# Reading an Interface: A Minibinder for a Streptomyces DUF3558 Domain

The target is a DUF3558 domain-containing protein from Streptomyces, possibly one domain of the full protein.

Target sequence: MVSMLALAMGVSACGDAKSYAVPDRLCGVSVEPALLKPLLPAGEELKAEPRYVGDDEFPGSEGALRCMVTVDGKNALYVQEFSGQNSFDVLEHARKSFFDRNPQKIKGVANAVVADGKFLAVTPCGNGKKNHLLDIDMNMPVGEAGDLRDELERFATAYLPVGKKKMGCEQ

Starting binder sequence: MDYTPEEEEVIKQGKEIIKEYFEKGISTKEFKRKLRKYYRKNKKTFRQSYPVNAEWLSLLESVKKALQ

Structure prediction before any mutation:
């Protein structure tokens, strides 16, 4: 007679629990969920919505339309793109503007940097047009974001051609 | 990073308006009116130069913090 008692439950793992589906689209741009997933926090509800972000108290600035990704109502990251941009040295700009995030040039995109929780690239749009700009920013502590630089670079590099196509750039 | 002469002039103009507000004491209403005119004059630069727009937004954020 074989006695089969209830099996002991395994070790409870409190991991990076994401009860939401990782999307395959951000504000109309197709994305790879597997590349986006590491950049997202644990939580139950994800929203990705376009938001205008600018200074609304003091007129005199150009605001921006961002794709804001929130998890449980908290900002997780945004993606911001522009067309018609003048070129500039992204690394020199990054060293002035976010030096505390350790910006470094990346392989494979000539005018781009990855930093702790931030990616910035300015690359030709083509066909006589000026430049496309991609700006991705993670709302994460700098030390924690520093562990995700490779993941951010992979996501951003995959995003670039799709974002450019949406904005009407030639590739 | 080096700004072009046009970009440098835009930043300089914005900083002078901030200086008028904090050092010469123009009213908040007059400050906002000057900023609106300044933006309209330089809208193309703000739209086409991410570094100029980013620096200007940072300066405005510093203004808001100084008023808290």
């Amino acid at each position: 007679m074989v006695s089969m008692l209830a099996l002991a439950m395994g070790v409870s793992a409190c991991g990076d629990a994401k009860s939401y589906a990782v999307p395959d689209r951000l504000c109309g741009v197709s994305v790879e969920p597997a590349l986006l997933k590491p950049l997202l926090p644990a939580g139950e509800e994800l929203k990705a919505e376009p938001r205008y972000v600018g200074d609304d108290e003091f007129p005199g600035s150009e605001g921006a339309l961002r794709c804001m990704v929130t998890v449980d109502g908290k900002n997780a990251l945004y993606v911001q793109e522009f067309s018609g941009q003048n070129s500039f040295d992204v690394l020199e700009h990054a060293r002035k503007s976010f030096f505390d995030r350790n910006p470094q040039k990346i392989k494979g995109v000539a005018n781009a940097v990855v930093a702790d929780g931030k990616f910035l690239a300015v690359t030709p749009c083509g066909n006589g047009k000026k430049n496309h700009l991609l700006d991705i920013d993670m709302n994460m502590p700098v030390g924690e974001a520093g562990d995700l630089r490779d993941e951010l670079e992979r996501f951003a590099t995959a995003y670039l051609p799709v974002g450019k196509k949406k904005m009407g750039c030639e590739q | 990073m080096d700004y072009t002469p046009e970009e440098e002039e835009v930043i300089k103009q914005g900083k002078e308006i901030i200086k008028e507000y904090f050092e010469k004491g123009i009213s908040t209403k007059e400050f906002k009116r000057k900023l609106r005119k300044y933006y309209r004059k330089n809208k193309k630069t703000f739209r086409q130069s991410y570094p100029v727009n980013a620096e200007w937004l940072s300066l405005l954020e510093s203004v808001k913090k100084a008023l808290q």

Every structure described here, and every effect on binding, comes out of a structure prediction model; none of it has been tested in a laboratory.

## Helices 2 and 3 beside the Phe58 loop

What happens if three binder positions change at once: Lys32 to Asn and Phe46 to Met in helix 2, and Leu57 to Gln in helix 3?

Prediction: the mutant ranks lower than the parent, which here is the starting design. In the parent, Lys32 lies against target Glu57 and Phe58, Phe46 only grazes Gly60 and Glu62, and Leu57 rests on Ser61. Asn32 makes no lasting contact, while Met46 reaches Pro59 and Gln57 reaches Phe58. The whole binder also settles differently, and Tyr50 lets go of target His93. One likely factor is that asparagine is short and uncharged, so it gives up lysine's match to acidic Glu57. With three mutations together, though, none can be blamed alone. The parent stays.

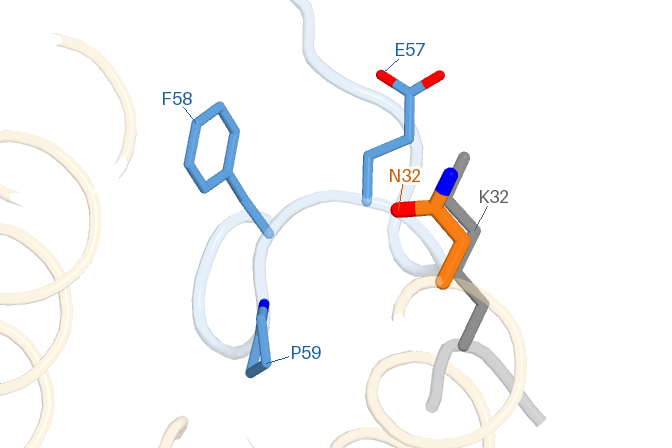
Close-up of Lys32 to Asn near target Glu57, Phe58 and Pro59, with the old side chain gray, the new one orange and the target's residues blue. Throughout, dashed lines are the polar contacts of just the one model drawn; some don't hold up in repeat predictions, and the text doesn't count them.

Now take three positions around the same target loop: Phe31 to His in helix 2, with Leu60 to Phe and Lys64 to Glu in helix 3. Does the loop accept them?

Prediction: a large loss against the parent. There, Phe31 and Lys64 both lie against target Phe58, and Leu60 brushes Phe58 and Ser61. For the mutant, the model settles on no arrangement it trusts, so the new contacts cannot be read. A plausible contributor is charge: Glu64 brings a negative side chain towards a loop that already holds Asp55, Asp56 and Glu57. The three mutations are not separated, and the parent is unchanged.

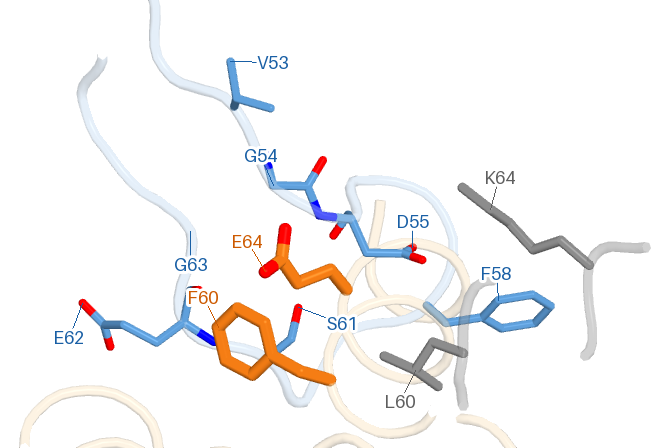
Close-up of Lys64 to Glu and Leu60 to Phe, laid onto the earlier design's pose, with target Val53, Gly54, Asp55, Phe58, Ser61, Glu62 and Gly63.

## The N-terminal loop

Can a residue matter if it touches nothing on the target? Thr4, in the binder's first loop, is such a residue, and here it alone changes, Thr4 to Asn.

Prediction: the mutant scores below the parent. Neither Thr4 nor Asn4 holds a contact with the target, so position 4 itself offers no explanation. The differences appear elsewhere: Leu35 leaves target Phe58, Arg47 leaves Glu62, and Asn53 loses its hydrogen bond to the backbone of Glu62. Why this mutation should cause those losses, the contacts do not say. The parent keeps Thr4.

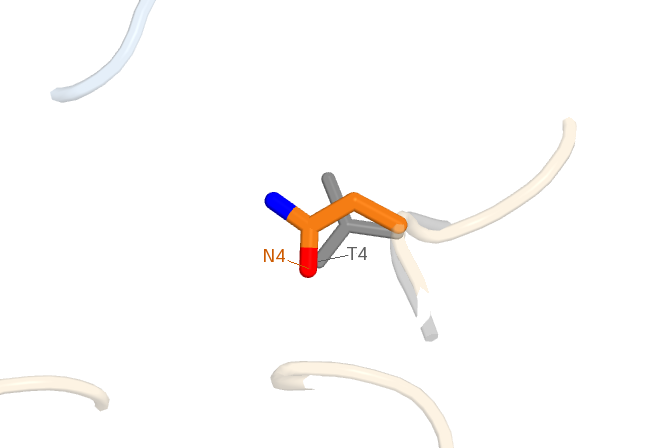
Close-up of Thr4 to Asn, with no target residue close enough to be drawn.

One step back along the same loop sits Tyr3, which just reaches target Lys96. What does a negative charge do there, in the mutation Tyr3 to Asp?

Prediction: this mutant is expected to be a weaker binder than the parent. On paper an acid suits a lysine, yet Asp3 makes no lasting contact with Lys96, perhaps because it is much smaller than tyrosine. Leu57 gains target Val53, but Tyr39 loses Ser61, Arg47 loses Glu62, and Asn53 again loses its bond to the backbone of Glu62. Tyr3 remains in the parent.

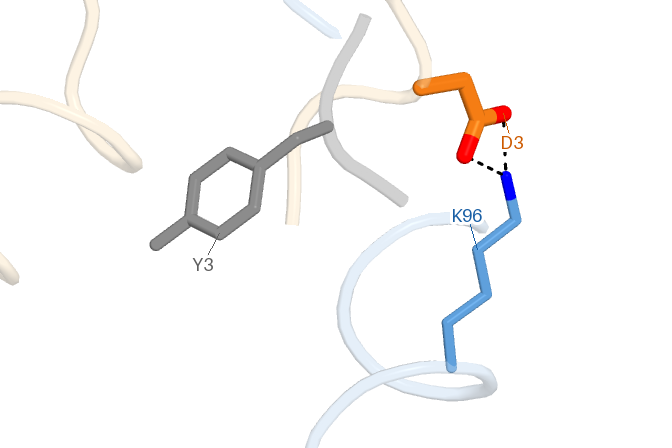
Close-up of Tyr3 to Asp near target Lys96, with the old binder laid onto the new pose.

## Helix 3 across from Phe82 and Gln85

Suppose Thr4 to Asn is tried again, this time with two mutations in helix 3: Asn53 to Arg and Leu60 to Ile. Where does the trio land?

Prediction: a gain, and the mutant becomes the new parent, carrying Asn4, Arg53 and Ile60. Asn53 had rested on target Glu62 and bonded to its backbone. Arg53 instead lies against Phe82 and hydrogen-bonds to Gln85, which may reflect arginine's greater length. Ile60 rests on Phe58, where Leu60 only brushed it, and Asn4 now grazes Asn86. There are costs too, since Tyr50 leaves Phe82 and Lys32 leaves Glu57. Thr4 to Asn ranks lower by itself, so it is an unlikely source of the gain, but the other two are not told apart.

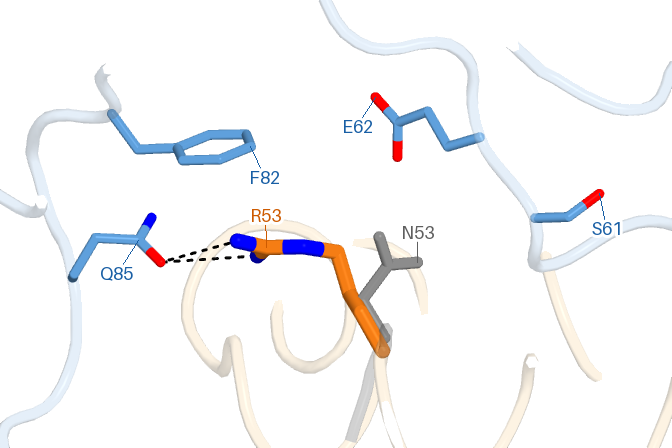
Close-up of Asn53 to Arg near target Ser61, Glu62, Phe82 and Gln85.

## The first residues and the reach to Asn86

What if the binder's tip changes character, with Met1 to Glu and Asp2 to Arg, while Phe46 becomes Asn in helix 2 and Ile60 goes back to Leu in helix 3?

Prediction: the mutant falls far below the parent. Met1 had lain against target His93, and Glu1 holds nothing. Asp2 had sat near Glu92, like charge beside like. Arg2 does lie against Glu92, but it also comes close to Lys96, so one charge clash may simply replace another. Asn46 loses Phe46's contact with Gly60, and Leu60 gives up Phe58 for a light touch on Glu57. The binder shifts as a whole, and the four mutations share the result. The parent stands.

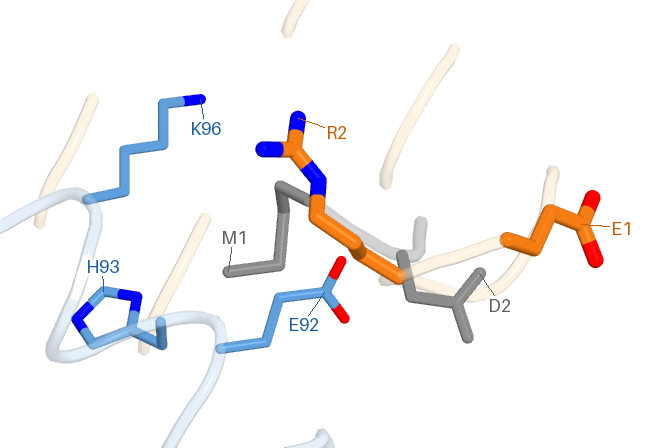
Close-up of Asp2 to Arg and Met1 to Glu near target Glu92, His93 and Lys96.

In the current parent, Glu7 of helix 1 hydrogen-bonds to target Asn86. What follows when it alone is made nonpolar, Glu7 to Leu?

Prediction: the mutant is inferior to the parent by the score. Leu7 makes no lasting contact, as might be expected of a side chain that cannot hydrogen-bond to Asn86. Tyr50 gains a bond to Asp135, but Met1 loses His93, Phe46 loses Gly60, and Gln48 no longer lies against Lys130. Glu7 stays in the parent.

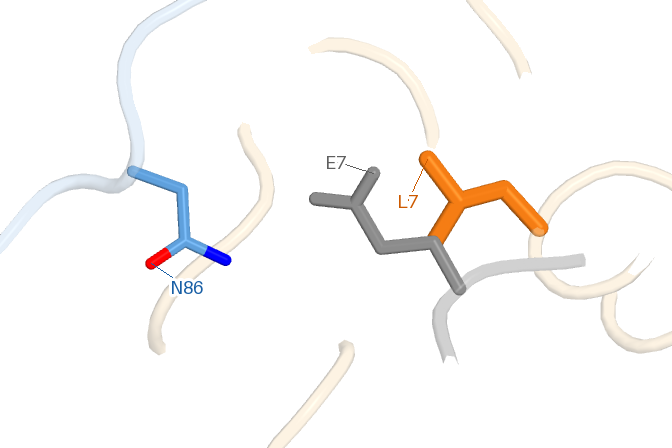
Close-up of Glu7 to Leu near target Asn86.

Would a milder change at position 7 fare differently? Here Glu7 becomes Gln, alongside Phe46 to Ile and Gln48 to Glu in helix 2, and Ala54 to Leu in helix 3.

Prediction: a large loss relative to the parent. Gln7 is polar, yet it too loses Asn86. Ile46 loses Gly60, and Leu54 only grazes His93, as Ala54 did. Glu48 trades a hydrogen bond with Lys130 for a salt bridge, just what opposite charges allow, and keeps its backbone bond to Asn86. That attractive exchange does not rescue the group, and Arg53 also loses Gln85. Which mutation costs most is left open, and the parent does not change.

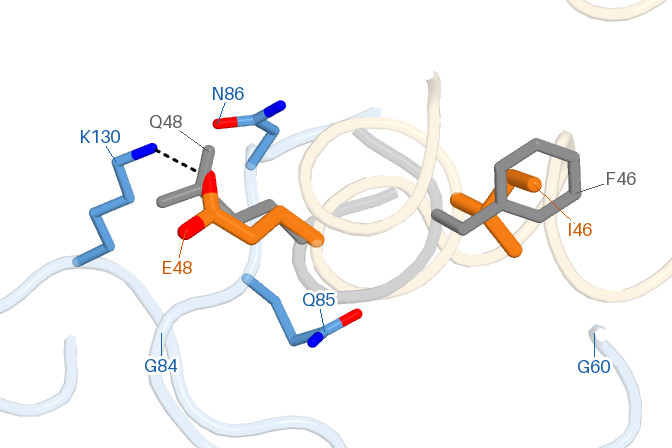
Close-up of Gln48 to Glu and Phe46 to Ile near target Gly60, Gly84, Gln85, Asn86 and Lys130.

## Position 39 and the acidic loop

Tyr39 in helix 2 lies against target Pro59, Gly60 and Glu62, and hydrogen-bonds to Glu62. What does Tyr39 to Arg bring, combined with three mutations in helix 3: Val52 to Leu, Ala54 to Thr and Trp56 to Tyr?

Prediction: the mutant is superior to the parent by the score, and all four mutations carry forward. Arg39 turns to the backbone of Asp55 and lies against Asp56 and Pro59. Thr54 rests on His93, which Ala54 only grazed. Tyr56 gives up Trp56's hydrogen bond to the backbone of Pro59 but still lies against that proline, perhaps because it remains aromatic. Position 52 touches no target residue before or after. Lys43 gains a salt bridge with Glu62, while Lys32 loses one with Glu57. The gain belongs to the set.

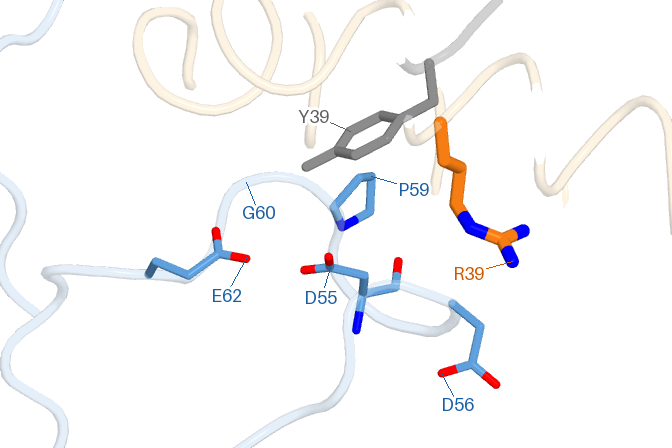
Close-up of Tyr39 to Arg near target Asp55, Asp56, Pro59, Gly60 and Glu62.

Was arginine at position 39 part of that gain? One mutation asks directly: Arg39 to Tyr, with everything else held.

Prediction: the mutant scores above the parent and replaces it. Tyr39 keeps the hydrogen bond to the backbone of Asp55 and lies against Asp55 and Pro59. Lys43 loses its salt bridge with Glu62, and Thr54 loses His93, yet the ranking still rises. A tyrosine ring may suit Pro59 better than arginine's charged chain does. In this setting, then, arginine is not what lifted the previous mutant.

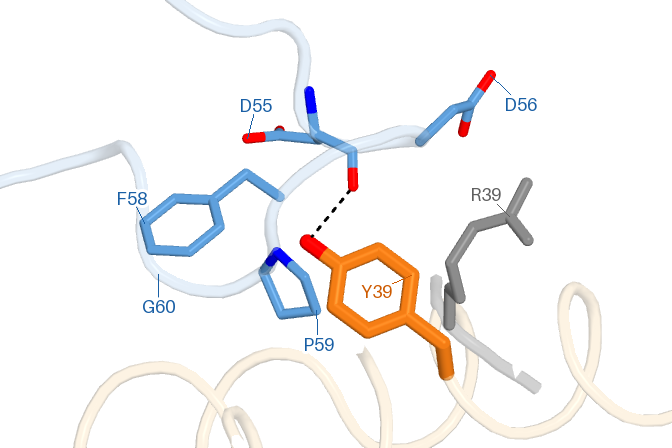
Close-up of Arg39 to Tyr near target Asp55, Asp56, Phe58, Pro59 and Gly60.

## Tyr50 and its aromatic neighbours

Tyr50, in helix 3, lies against target Phe88, His93, Leu120, Leu133 and Asp135, and hydrogen-bonds to Asp135. Can a larger aromatic take over? The mutant carries Tyr50 to Trp, with Pro51 to Leu next door, Asn4 to Gln in the first loop and Glu7 to Val in helix 1.

Prediction: it is expected to be a much weaker binder than the parent. Trp50 touches most of the same residues and adds Phe82 and a backbone bond to Gln85, but its bond to Asp135 is gone. Leu51 keeps Phe88 and adds His93. Gln4 loses a light touch on Asn86, and Val7, being nonpolar, loses the hydrogen bond there. Lost polar partners may weigh more than the added packing, though four mutations cannot be untangled. Tyr50 and its companions stay in the parent.

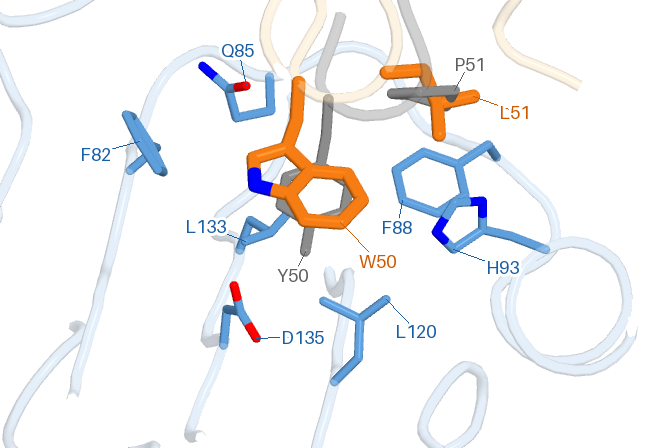
Close-up of Tyr50 to Trp and Pro51 to Leu near target Phe82, Gln85, Phe88, His93, Leu120, Leu133 and Asp135.

## Helix 2 beside Glu62 and Pro59

Arg47 forms a salt bridge with target Glu62, lies against Gly60 and offers a backbone bond to Gln85. How much depends on the side chain? Arg47 to Ser puts it to the test.

Prediction: no real difference, as mutant and parent rank about the same. Ser47 loses the salt bridge and the contact with Gly60, while the backbone bond to Gln85 remains. The inference is that this exchange of charge adds little to the score here. With no gain to justify a change, the parent keeps Arg47.

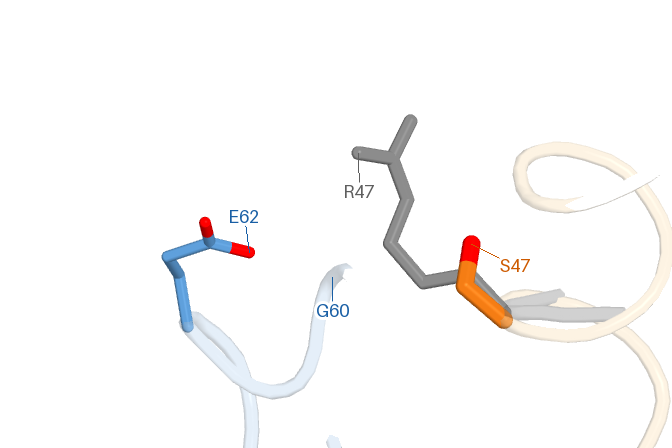
Close-up of Arg47 to Ser near target Gly60 and Glu62.

A turn away is Phe46, which only grazes target Pro59. Does trimming it to a smaller nonpolar residue, Phe46 to Val, matter?

Prediction: a large loss against the parent. Val46 still grazes Pro59 and adds a light touch on Gly60. Elsewhere Glu55 gains a hydrogen bond to His93, and Tyr50 stops resting on Asp135 while keeping its other contacts. Nothing in this short tally accounts for so big a drop. Phe46 remains.

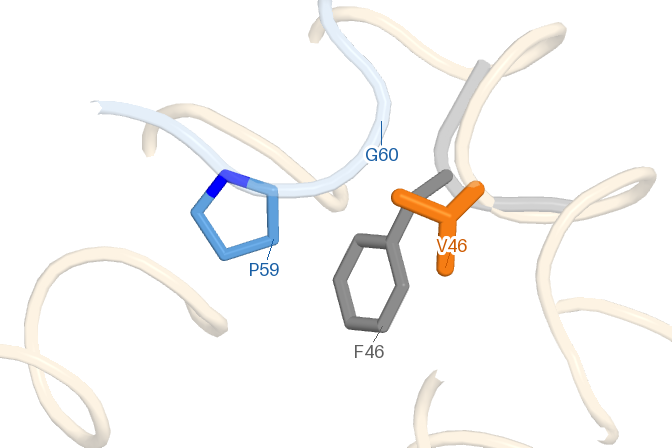
Close-up of Phe46 to Val near target Pro59 and Gly60.

## Position 53 and its surroundings

Consider a broader swap: Phe22 to Leu in helix 1, Tyr39 to Arg in helix 2, and Arg53 to Asn with Leu57 to Gln in helix 3. Where does it rank?

Prediction: level with the parent, near enough. Phe22 and Leu22 both stay clear of the target. Arg39 keeps the bond to the backbone of Asp55 and shifts its packing to Asp56. Asn53 gives up Phe82 and Gln85 but finds Phe58 and the backbone of Gly60. Gln57 exchanges its packing on Phe58 and Pro59 for a bond to the backbone of Glu57. New polar contacts may be offsetting the lost ones, but the set hides any individual effect. The parent is kept.

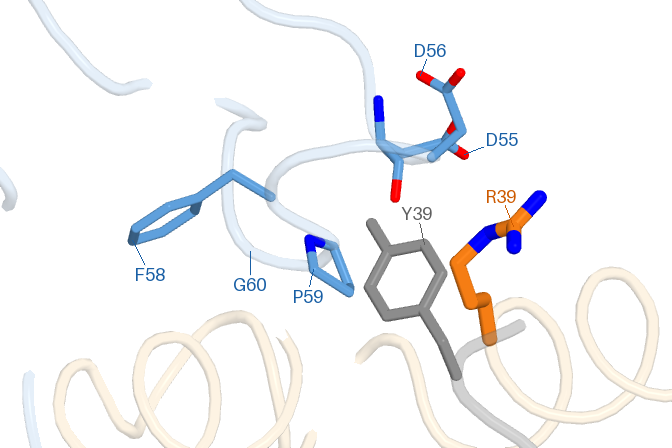
Close-up of Tyr39 to Arg near target Asp55, Asp56, Phe58, Pro59 and Gly60.

What if position 53 becomes glutamine instead, in a mutant with Arg53 to Gln, Gln48 to Leu and Lys64 to Arg?

Prediction: a loss relative to the parent. Gln53 still rests on Pro59 but drops Phe82 and the hydrogen bond to Gln85. Leu48 keeps its backbone bonding with Asn86, but a nonpolar side chain cannot replace the hydrogen bond to Lys130. Arg64 has the same charge as Lys64, yet the salt bridge with Glu57 disappears. Any of the three could contribute, and the parent remains.

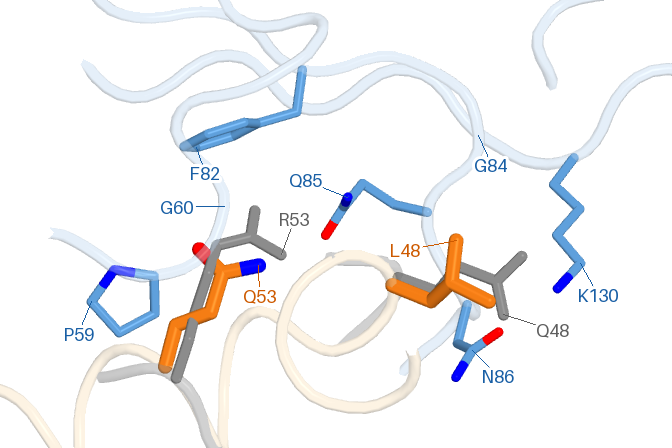
Close-up of Gln48 to Leu and Arg53 to Gln near target Pro59, Gly60, Phe82, Gly84, Gln85, Asn86 and Lys130.

And if position 53 changes with no companions, Arg53 to Asn?

Prediction: the mutant ranks far lower than the parent. Asn53 holds no lasting contact, so Pro59, Phe82 and the bond to Gln85 are all lost, perhaps because asparagine is too short to replace them. The binder shifts, and Lys32 and Leu35 gain contact with Phe58 without making up the deficit. Arg53 stays.

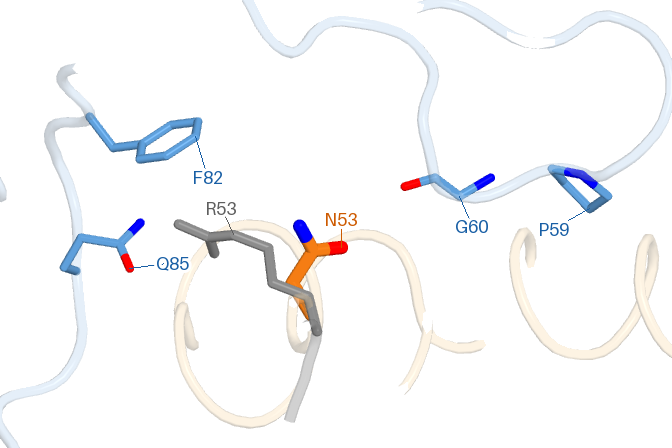
Close-up of Arg53 to Asn near target Pro59, Gly60, Phe82 and Gln85.

The best design overall is therefore the mutant that restored Tyr39. It ranks far above the starting design and differs from it by Asn4, Leu52, Arg53, Thr54, Tyr56 and Ile60.

Final binder sequence: MDYNPEEEEVIKQGKEIIKEYFEKGISTKEFKRKLRKYYRKNKKTFRQSYPLRTEYLSLIESVKKALQ

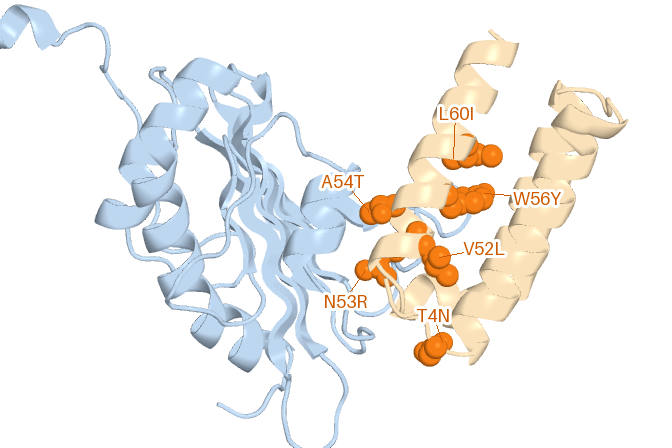
The whole final complex, target pale blue and binder pale orange, with the side chains that differ from the starting design as orange spheres.

## What this target wants from a binder

The predictions favor a long, positively charged, hydrogen-bonding side chain at position 53, where Arg53 meets Phe82, Pro59 and Gln85. Asparagine alone costs a great deal there, although it is tolerated when positions 22, 39 and 57 change too. At position 39 they favor an aromatic that can also hydrogen-bond: tyrosine outranks arginine in the one direct comparison, and arginine holds level only in company.

At position 7 they favor glutamate, bonded to Asn86. Leucine alone ranks lower, and glutamine and valine both lose that bond within mutants that fare badly. Position 46 favors phenylalanine: valine alone is a large loss, and methionine, asparagine and isoleucine all appear in losing groups, though the contacts do not show why.

Other positions carry more doubt. Tyr50, among Phe88, His93, Leu120, Leu133 and Asp135, and Met1, near Phe88, Glu92 and His93, look worth keeping, but their replacements were only tried in groups. The same caution applies to Gln48 beside Lys130 and to Lys64 beside Glu57. Position 47 appears free to vary, since serine does about as well as arginine.

What is best avoided, on these predictions, is trimming Phe46 or Arg53, or removing the polar group at position 7. Extra negative charge facing the loop of Asp55, Asp56 and Glu57 also looks unwise, though that rests on chemistry and one grouped mutant. Finally, a new salt bridge is no guarantee of a better rank, and a residue that touches nothing, like Thr4, can still shift the prediction.